Substitutions in an antibody Fv against a heavy-metal-associated domain

The target is a heavy-metal-associated domain-containing protein from Eubacteriales.

Target sequence: MKKKITITGMNCGHCVARVKGIFEENNKVNNVEVMLEGSYVLLDSTLSDEEIVKILGEDYPVVSIEELLA

Starting Fv, numbered sequentially along each chain: VH: QVQLQESGPGLVKPSQTLSLTCTVSGYSITSGADDNWIRQHPGKGLEWIGYIHSITNIAYNPSLKSRVTISRDTSKNQFSLKLSSVTAADTAVYYCARYADNDWYWGQGTLVTVSS VL: DVVMTQSPLSLPVTLGQPASISCRSSQSLLLNEGYSPLEWFQQRPGQSPRLLIYGASNRQSGVPDRFSGSGSGTDFTLKISRVEAEDVGVYYCYQYLPKSPTFGQGTKLEIK

Computed backbone of the complex, before any changes:
């Protein structure tokens, strides 16, 4: 399932690497791309929306989660 | 302007806990950025100790993880390092440093000597 | 676990001549969007470190244009086109992949 997750709190390259890493360490994640411009994550995973919000925590509040067609 | 200043004892006895505080100004430590501790042994290079980004986002150098704690005191706008069970090998200049907005802000460093 | 290996560890350079410092990582530093999580620091004698280059190739504000960074994957280079007296110091590469940030050993640049 591919999703676009828009977040706040991600404002630098170190945040990009960290957000990518917390998803990559999860065994339900197949692929993750993190985009600093526009502040979003492209996630291919079996994670639920609730799990995604919990993984990002208070540091990266979720604005929206969109399911992608592809 | 962002400023960081290390404080703490310059001399610590072996087996005790090294305790340092970084006092910051020009930003709030509750902001979502990395507050780091980094050290430099005499005649050697830089070694990353750890950072605190938030209470749920703290990371430590694996070689030090069993002995290190990094924390924040939001009421004093400070963050701190505790390194337990020190030996002479922990003698170093200790820096606090903030990474935010694609830049680094460093304290001036403080020498901590571990000696009997 | 990522080991950063710098070469050379000591770099005597004639004033006005170019200098080049290599940094090799034990694993690839490429993120999905092509961003390399690699920074270069300068530490002048008696001073705290200073960021020169971020993202492998982006010069930080206030850094002279004689400094440039390049590379991707496992091999990275810091170049100084014409060394000045103020460039004396130790240069570190630094990676920040998610597991644990690490520094290279440092390269001491001296004027001969």
């Amino acid at each position: 399932m591919k999703k676009k997750i828009t977040i706040t709190g991600m404002n630098c390259g170190h945040c990009v690497a960290r957000v990518k890493g917390i998803f990559e360490e999860n065994n339900k994640v197949n692929n993750v791309e993190v985009m600093l411009e526009g502040s979003y994550v492209l996630l291919d995973s079996t994670l639920s929306d609730e799990e995604i919000v919990k993984i990002l925590g208070e540091d990266y509040p979720v604005v929206s989660i969109e399911e992608l067609l592809a | 302007q962002v400023q960081l200043q290390e404080s703490g004892p310059g001399l610590v006895k072996p087996s005790q806990t090294l305790s340092l505080t970084c006092t910051v100004s020009g930003y709030s430590i509750t902001s979502g950025a990395d507050d780091n501790w980094i050290r430099q042994h005499p005649g050697k290079g830089l070694e990353w100790i750890g950072y605190i980004h938030s209470i749920t986002n703290i990371a430590y150098n694996p070689s030090l993880k069993s002995r290190v704690t990094i924390s924040r005191d939001t009421s004093k706008n400070q963050f701190s390092l505790k390194l337990s069970s020190v030996t002479a090998a922990d003698t170093a200049v200790y820096y606090c440093a903030r990474y935010a907005d694609n830049d680094w802000y460093w304290g001036q460093g403080t020498l901590v000597t571990v000696s009997s | 676990d990522v080991v950063m290996t710098q070469s050379p560890l000591s770099l005597p350079v004639t004033l006005g001549q170019p200098a080049s410092i290599s940094c090799r990582s034990s694993q690839s530093l490429l993120l999905n969007e092509g961003y390399s999580p690699l920074e270069w620091f300068q530490q002048r004698p008696g001073q705290s470190p200073r960021l020169l280059i971020y993202g492998a190739s982006n010069r930080q504000s206030g850094v002279p244009d004689r400094f440039s960074g390049s590379g991707s994957g496992t091999d990275f280079t810091l170049k100084i086109s014409r060394v000045e007296a103020e460039d004396v110091g130790v240069y570190y590469c630094y990676q920040y992949l998610p597991k644990s940030p690490t520094f290279g050993q440092g390269t001491k640049l001296e004027i001969k």

Nothing here was assayed; every structure and every effect on binding is a model's prediction.

Q: VH His53 rests against target Asp59, while VH Asn102 touches target Cys12 and hydrogen-bonds to the Gly13 backbone. Are VH p.His53Phe and p.Asn102Tyr together likely to strengthen binding?

A: Yes, likely, and this variant becomes the baseline. Phe53 reaches target Cys15, Arg18, Asp59 and Tyr60. Tyr102 keeps the backbone bond and extends to target Leu36. The larger rings probably bury more surface, though this variant alone cannot divide the credit.

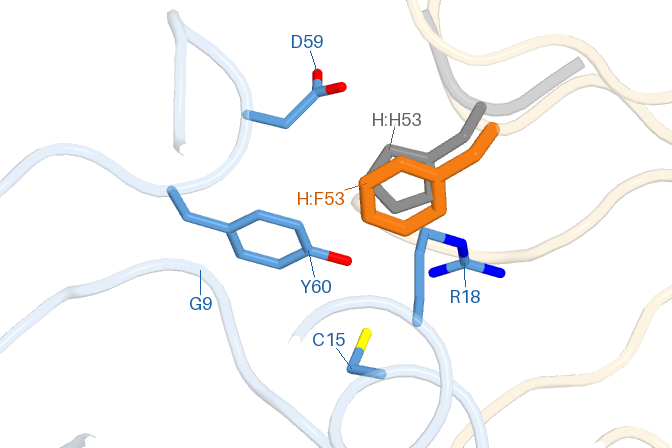
VH p.His53Phe near target Cys15, Arg18, Asp59 and Tyr60, with the old side chain gray, the new one orange and target residues blue. Throughout, dashed lines are the polar contacts of just the one model drawn; the text follows the consensus of the predictions, so the two can differ.

Q: VH Asn57 touches target Arg18, VL Leu31 touches target Ala17, and VL Leu97 has no steady contact. How does predicted affinity change with VH p.Asn57Asp plus VL p.Leu31Lys and p.Leu97Val?

A: It falls, and the model cannot place the Fv reliably. Asp57 may repel nearby target Asp59, or Lys31 may suit a nonpolar contact poorly; neither is tested alone.

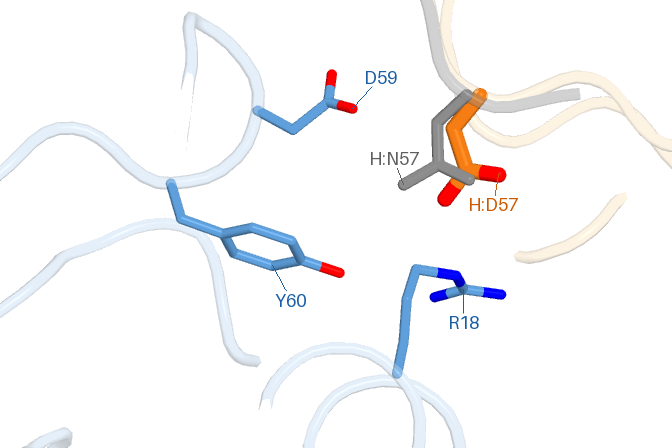
VH p.Asn57Asp near target Arg18, Asp59 and Tyr60.

Q: VH Phe53 lies against target Cys15, Arg18, Asp59 and Tyr60. What is the predicted binding outcome of VH p.Phe53Asn?

A: A reduction, with no dependable binding geometry. A small polar amide probably cannot cover the patch that the ring fills.

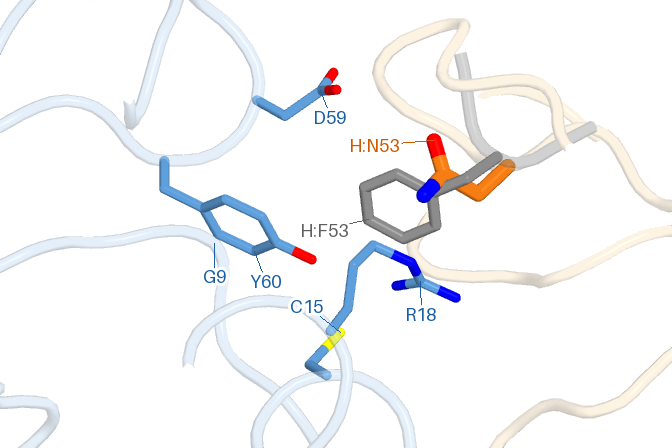
VH p.Phe53Asn, overlaid on the earlier design's pose, near target Cys15, Arg18, Asp59 and Tyr60.

Q: VL Leu30 only grazes target Lys20. Would you estimate that VL p.Leu30Gln improves, impairs or maintains binding?

A: It likely maintains binding, and the baseline stays. Gln30 is just as peripheral, so its chemistry probably matters little. VL Asn32 loses its bond to the target Val34 backbone at no evident cost.

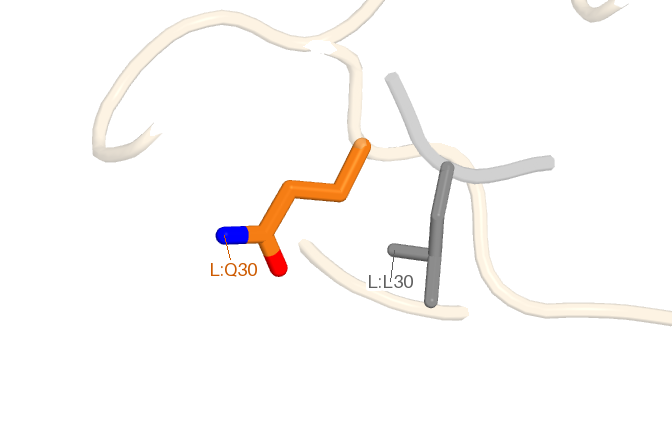
VL p.Leu30Gln, with no target residue close enough to draw.

Q: VH Tyr102 contacts target Cys12, Gly13 and Leu36 and bonds to the Gly13 backbone. Is the reversion VH p.Tyr102Asn likely to strengthen binding?

A: No, it is probably neutral, and Tyr102 stays. Asn102 keeps only a faint contact with target Cys12, so the ring's extra contacts seem to add little. This points to VH Phe53 as the main source of the first variant's gain.

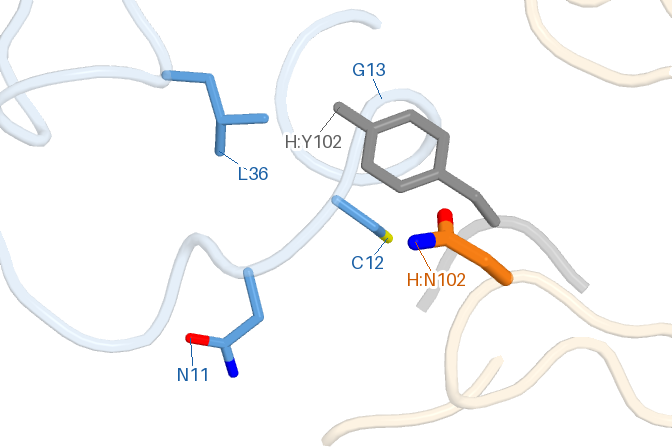
VH p.Tyr102Asn near target Asn11, Cys12, Gly13 and Leu36.

Q: VH Phe53 covers the patch around target Arg18 and Tyr60, and VH Trp104 leans on target His14. What happens to predicted affinity with VH p.Phe53Met and p.Trp104Arg?

A: It falls sharply, and the docking becomes uncertain. A flexible methionine may replace a flat ring poorly, and arginine brings charge where an aromatic group lay. Either could be responsible.

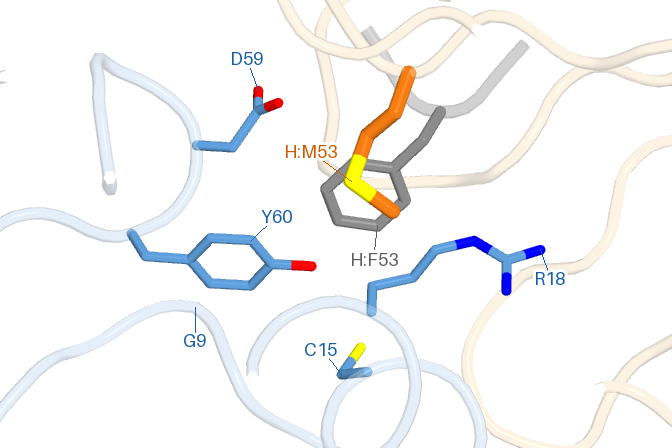
VH p.Phe53Met near target Cys15, Arg18, Asp59 and Tyr60.

Q: VH Tyr99 touches target Cys12 and His14, and VH Tyr102 bonds to the target Gly13 backbone amid its packing contacts. What binding outcome is expected from VH p.Tyr99Asn with p.Tyr102Phe?

A: No meaningful shift, so neither is kept. Asn99 hydrogen-bonds to target His14, while VH Asp34 stops doing so. Phe102 preserves the packing but lacks the backbone bond. Gains and losses may cancel.

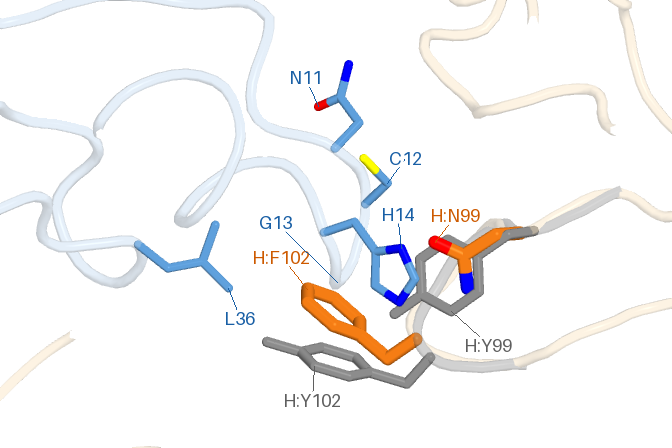
VH p.Tyr99Asn and p.Tyr102Phe near target Cys12, Gly13, His14 and Leu36.

Q: VH Asp34 forms a salt bridge with target Arg18 and a hydrogen bond with His14. VL Asn32 bonds to the target Val34 backbone and touches Met35. Do you expect VH p.Asp34Ser with VL p.Asn32Leu to improve, impair or maintain binding?

A: The pair likely impairs it, leaving no trustworthy pose. Serine cannot supply the salt bridge's charge, and leucine's side chain cannot hydrogen-bond, so either loss could matter.

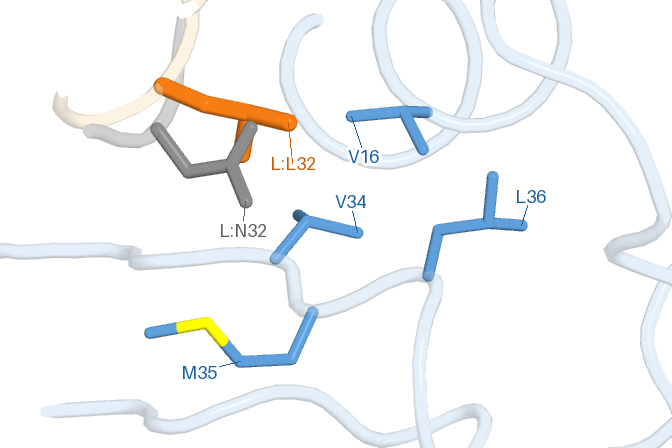
VL p.Asn32Leu near target Val16, Val34, Met35 and Leu36.

Q: VH Tyr51 lies against target Arg18 and hydrogen-bonds to it. Is VH p.Tyr51His likely to strengthen binding?

A: Yes, likely, and His51 joins the baseline. It hardly reaches target Arg18, and VH Asp34 loses its bond to target His14, so the contacts do not explain the gain.

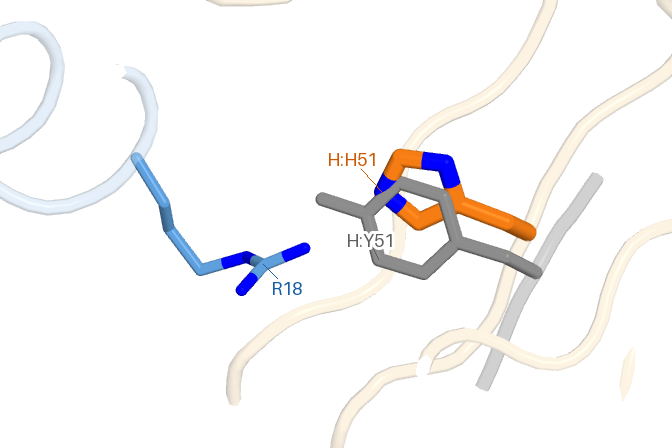
VH p.Tyr51His near target Arg18.

Q: VL Asn32 bonds to the target Val34 backbone, and VL Tyr35 sits against target Gly13. How does predicted affinity respond to VL p.Asn32Ser and p.Tyr35Leu?

A: It rises, and both are carried forward. Ser32 keeps the backbone bond, and Leu35 meets target Leu36, a natural nonpolar pairing. Neighboring VL Glu33 now touches target Leu36 and bonds to the Glu37 backbone, while VH Trp104 leaves target His14. The smaller side chains together may let the VL loop settle closer.

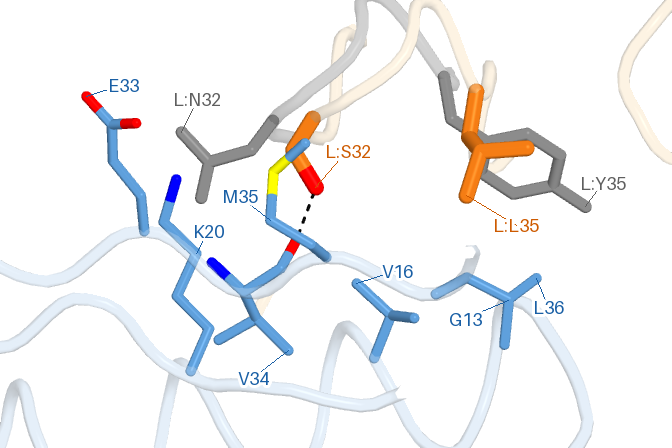
VL p.Asn32Ser and p.Tyr35Leu near target Gly13, Val34, Met35 and Leu36.

Q: VH Phe53 now contacts target Arg18, Asp59 and Tyr60, while VL Tyr94 just brushes target His14. What is the modelled binding outcome of VH p.Phe53Leu with VL p.Tyr94Trp?

A: A reduction. Leu53 retains only target Arg18, VH Asn57 stops packing against that arginine, and Trp94 remains marginal. Losing the ring at VH 53 is the likelier cause, as the asparagine result suggests, though it is not isolated here.

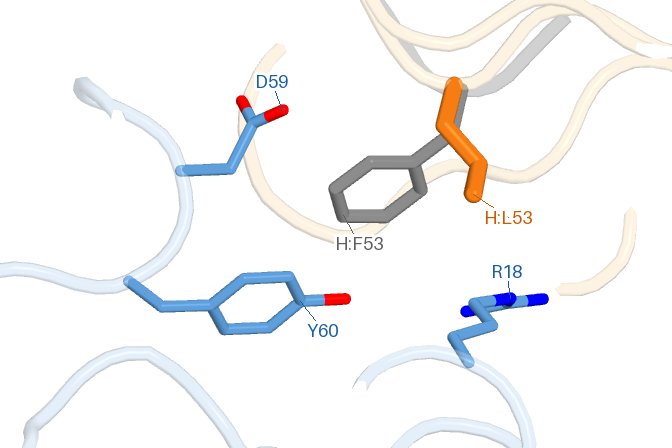
VH p.Phe53Leu near target Arg18, Asp59 and Tyr60.

Q: VH Ala100 has no steady contact. VL Glu33 lies along target Met35, Leu36 and Glu37, bonding to the backbone of the latter two despite Glu37's like charge. Would you estimate that VH p.Ala100Asp with VL p.Glu33Asn improves, impairs or maintains binding?

A: It likely impairs binding severely. The shorter Asn33 touches only target Val16, and VL Leu35 loses target Leu36. The backbone bonds may be worth more than relief from repulsion. Asp100 makes no steady contact either, but could disturb its own loop.

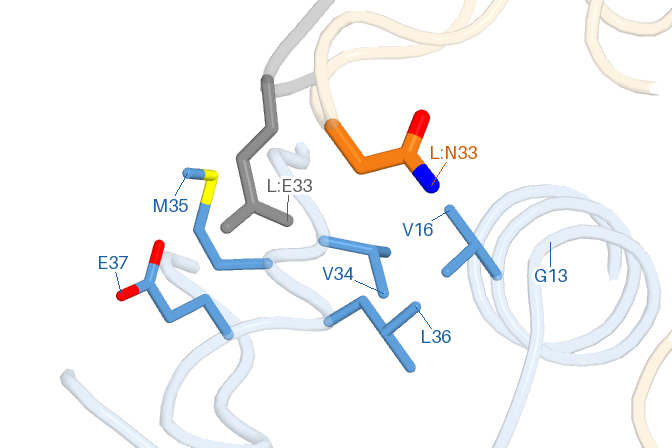
VL p.Glu33Asn near target Val16, Met35, Leu36 and Glu37.

Q: VH Tyr99 rests on target Cys12 and His14. Is VH p.Tyr99Arg likely to strengthen binding?

A: Yes, likely, and Arg99 enters the baseline. It lies against target His14 and hydrogen-bonds to it, despite the like charge of nearby target Arg18. VH Asp101 gains target Cys12, and VH Tyr102 gains His14 while shifting its backbone bond from Asn11 to Gly13. Asn99 also bonded to His14 in a neutral variant, so this wider adjustment may matter as much as the bond.

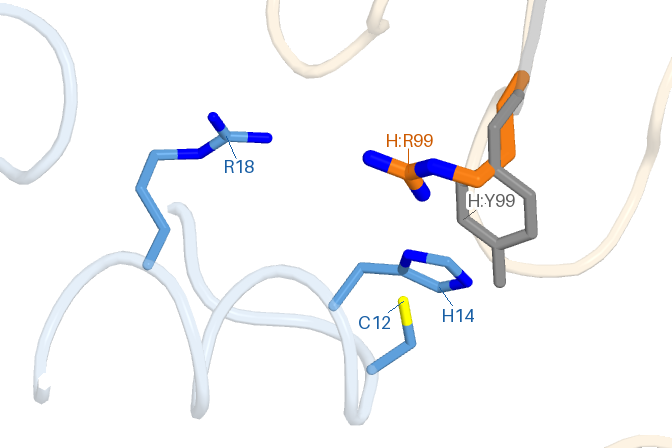
VH p.Tyr99Arg near target Cys12, His14 and Arg18.

Q: VL Tyr96 spans target Gly13, His14 and Ala17. What change in predicted affinity follows VL p.Tyr96Asn?

A: It falls steeply. Asn96 hydrogen-bonds to target His14 but loses Gly13 and Ala17, and VL Glu39 gives up its own bond to His14. New polar contacts apparently cannot replace a broad ring lying on the small residues of this helix.

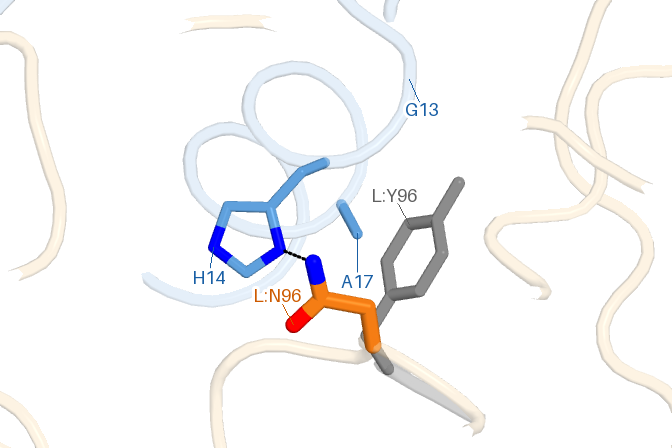
VL p.Tyr96Asn near target Gly13, His14 and Ala17.

Q: VH Arg99 bonds to target His14, and VL Tyr96 covers the helix around it. What binding outcome is predicted for VH p.Arg99Thr with VL p.Tyr96Arg?

A: A large reduction. Thr99 has no steady contact. Arg96 bonds to target His14 but, like asparagine, misses Gly13 and Ala17 and is accompanied by loss of the VL Glu39 bond. Both substitutions may contribute.

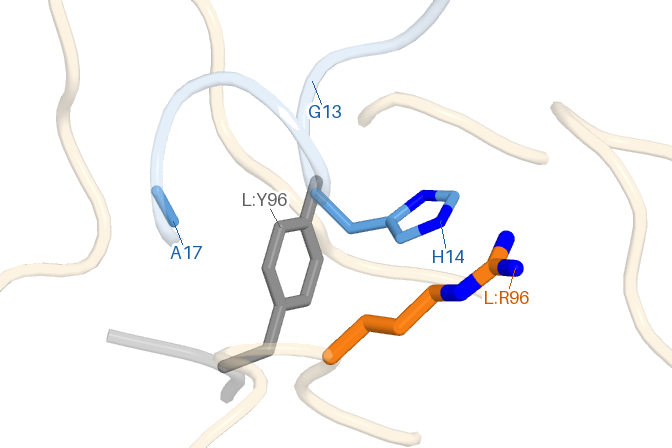
VL p.Tyr96Arg near target Gly13, His14 and Ala17.

Q: VH Tyr102 contacts target Cys12, His14 and the Gly13 backbone, while VL Tyr96 contacts target Gly13, His14 and Ala17. Do you expect VH p.Tyr102Met with VL p.Tyr96Gln to improve, impair or maintain binding?

A: The pair likely impairs it greatly, and the model finds no convincing pose. Given VH 102's earlier tolerance, losing VL Tyr96 is the stronger suspect.

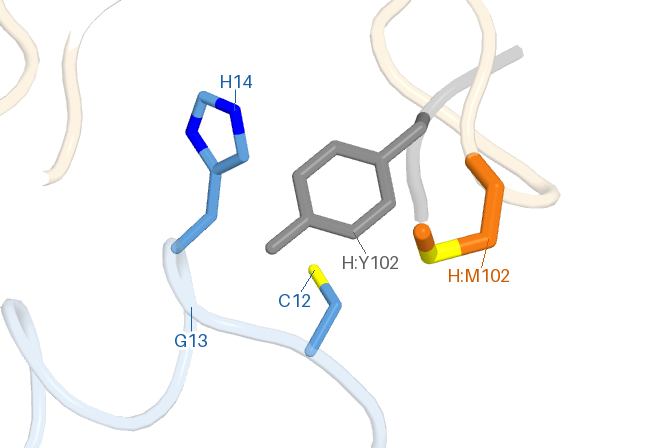
VH p.Tyr102Met, overlaid on the earlier design's pose, near target Cys12, Gly13 and His14.

Q: VH Asp101 touches target Cys12, while VL Pro37 and Gln60 have no steady contacts. Is VH p.Asp101Tyr with VL p.Pro37Ala and p.Gln60Ala likely to strengthen binding?

A: Yes, likely, and all three are kept. Tyr101 covers target Asn11 as well as Cys12, and VL Leu31 gains target Gly13. A ring may suit this uncharged stretch better than a carboxylate. The alanines make no steady contact but could act indirectly, so credit remains unassigned.

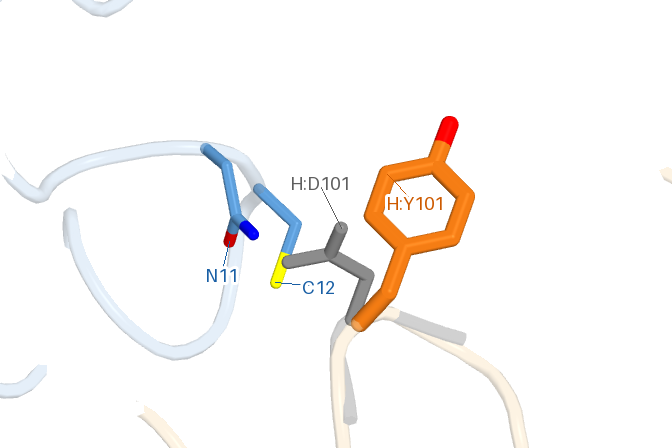
VH p.Asp101Tyr near target Asn11 and Cys12.

This variant is the best overall, with a confidently modelled interface and predicted binding far better than the starting Fv's.

Final sequence: VH: QVQLQESGPGLVKPSQTLSLTCTVSGYSITSGADDNWIRQHPGKGLEWIGHIFSITNIAYNPSLKSRVTISRDTSKNQFSLKLSSVTAADTAVYYCARRAYYDWYWGQGTLVTVSS VL: DVVMTQSPLSLPVTLGQPASISCRSSQSLLLSEGLSALEWFQQRPGQSPRLLIYGASNRASGVPDRFSGSGSGTDFTLKISRVEAEDVGVYYCYQYLPKSPTFGQGTKLEIK

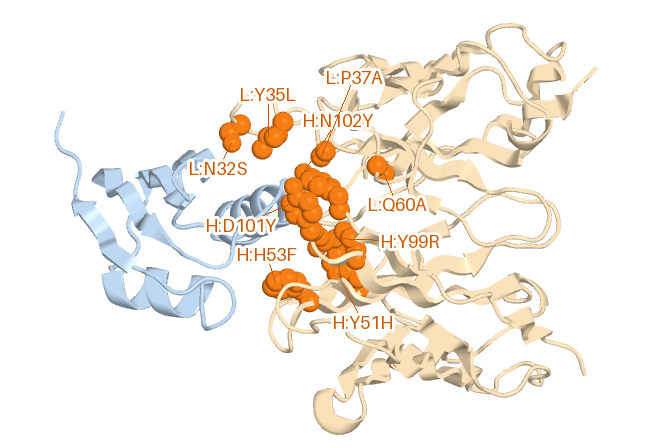
The final complex, with the target pale blue, the Fv pale orange and side chains that differ from the start as orange spheres.

The predictions favor aromatic cover in two places: VL Tyr96 over target Gly13, His14 and Ala17, and VH Phe53 against target Arg18, Asp59 and Tyr60. Around these, they favor VH Arg99 and VL Glu39 bonding to target His14, an acidic VH Asp34 for target Arg18, and neutral polar VH Ser54 and Asn57 for target Asp59. Along target Val34 to Glu37, the preferred combination is a small polar VL Ser32, a VL Glu33 that reaches the backbone and a nonpolar VL Leu35. VH Tyr101 and Tyr102 cover the region around target Cys12, although VH 102 appears tolerant, and VH 51 does better with histidine than tyrosine.

The predictions disfavor trading the rings at VL 96 or VH 53 for small polar side chains, even where hydrogen bonds appear in exchange. Less certainly, since these changes came with others, they argue against flexible or aliphatic replacements for those rings, removing the charge at VH 34, shortening VL Glu33, and adding charge at VH 57, VH 100, VH 104 or VL 31.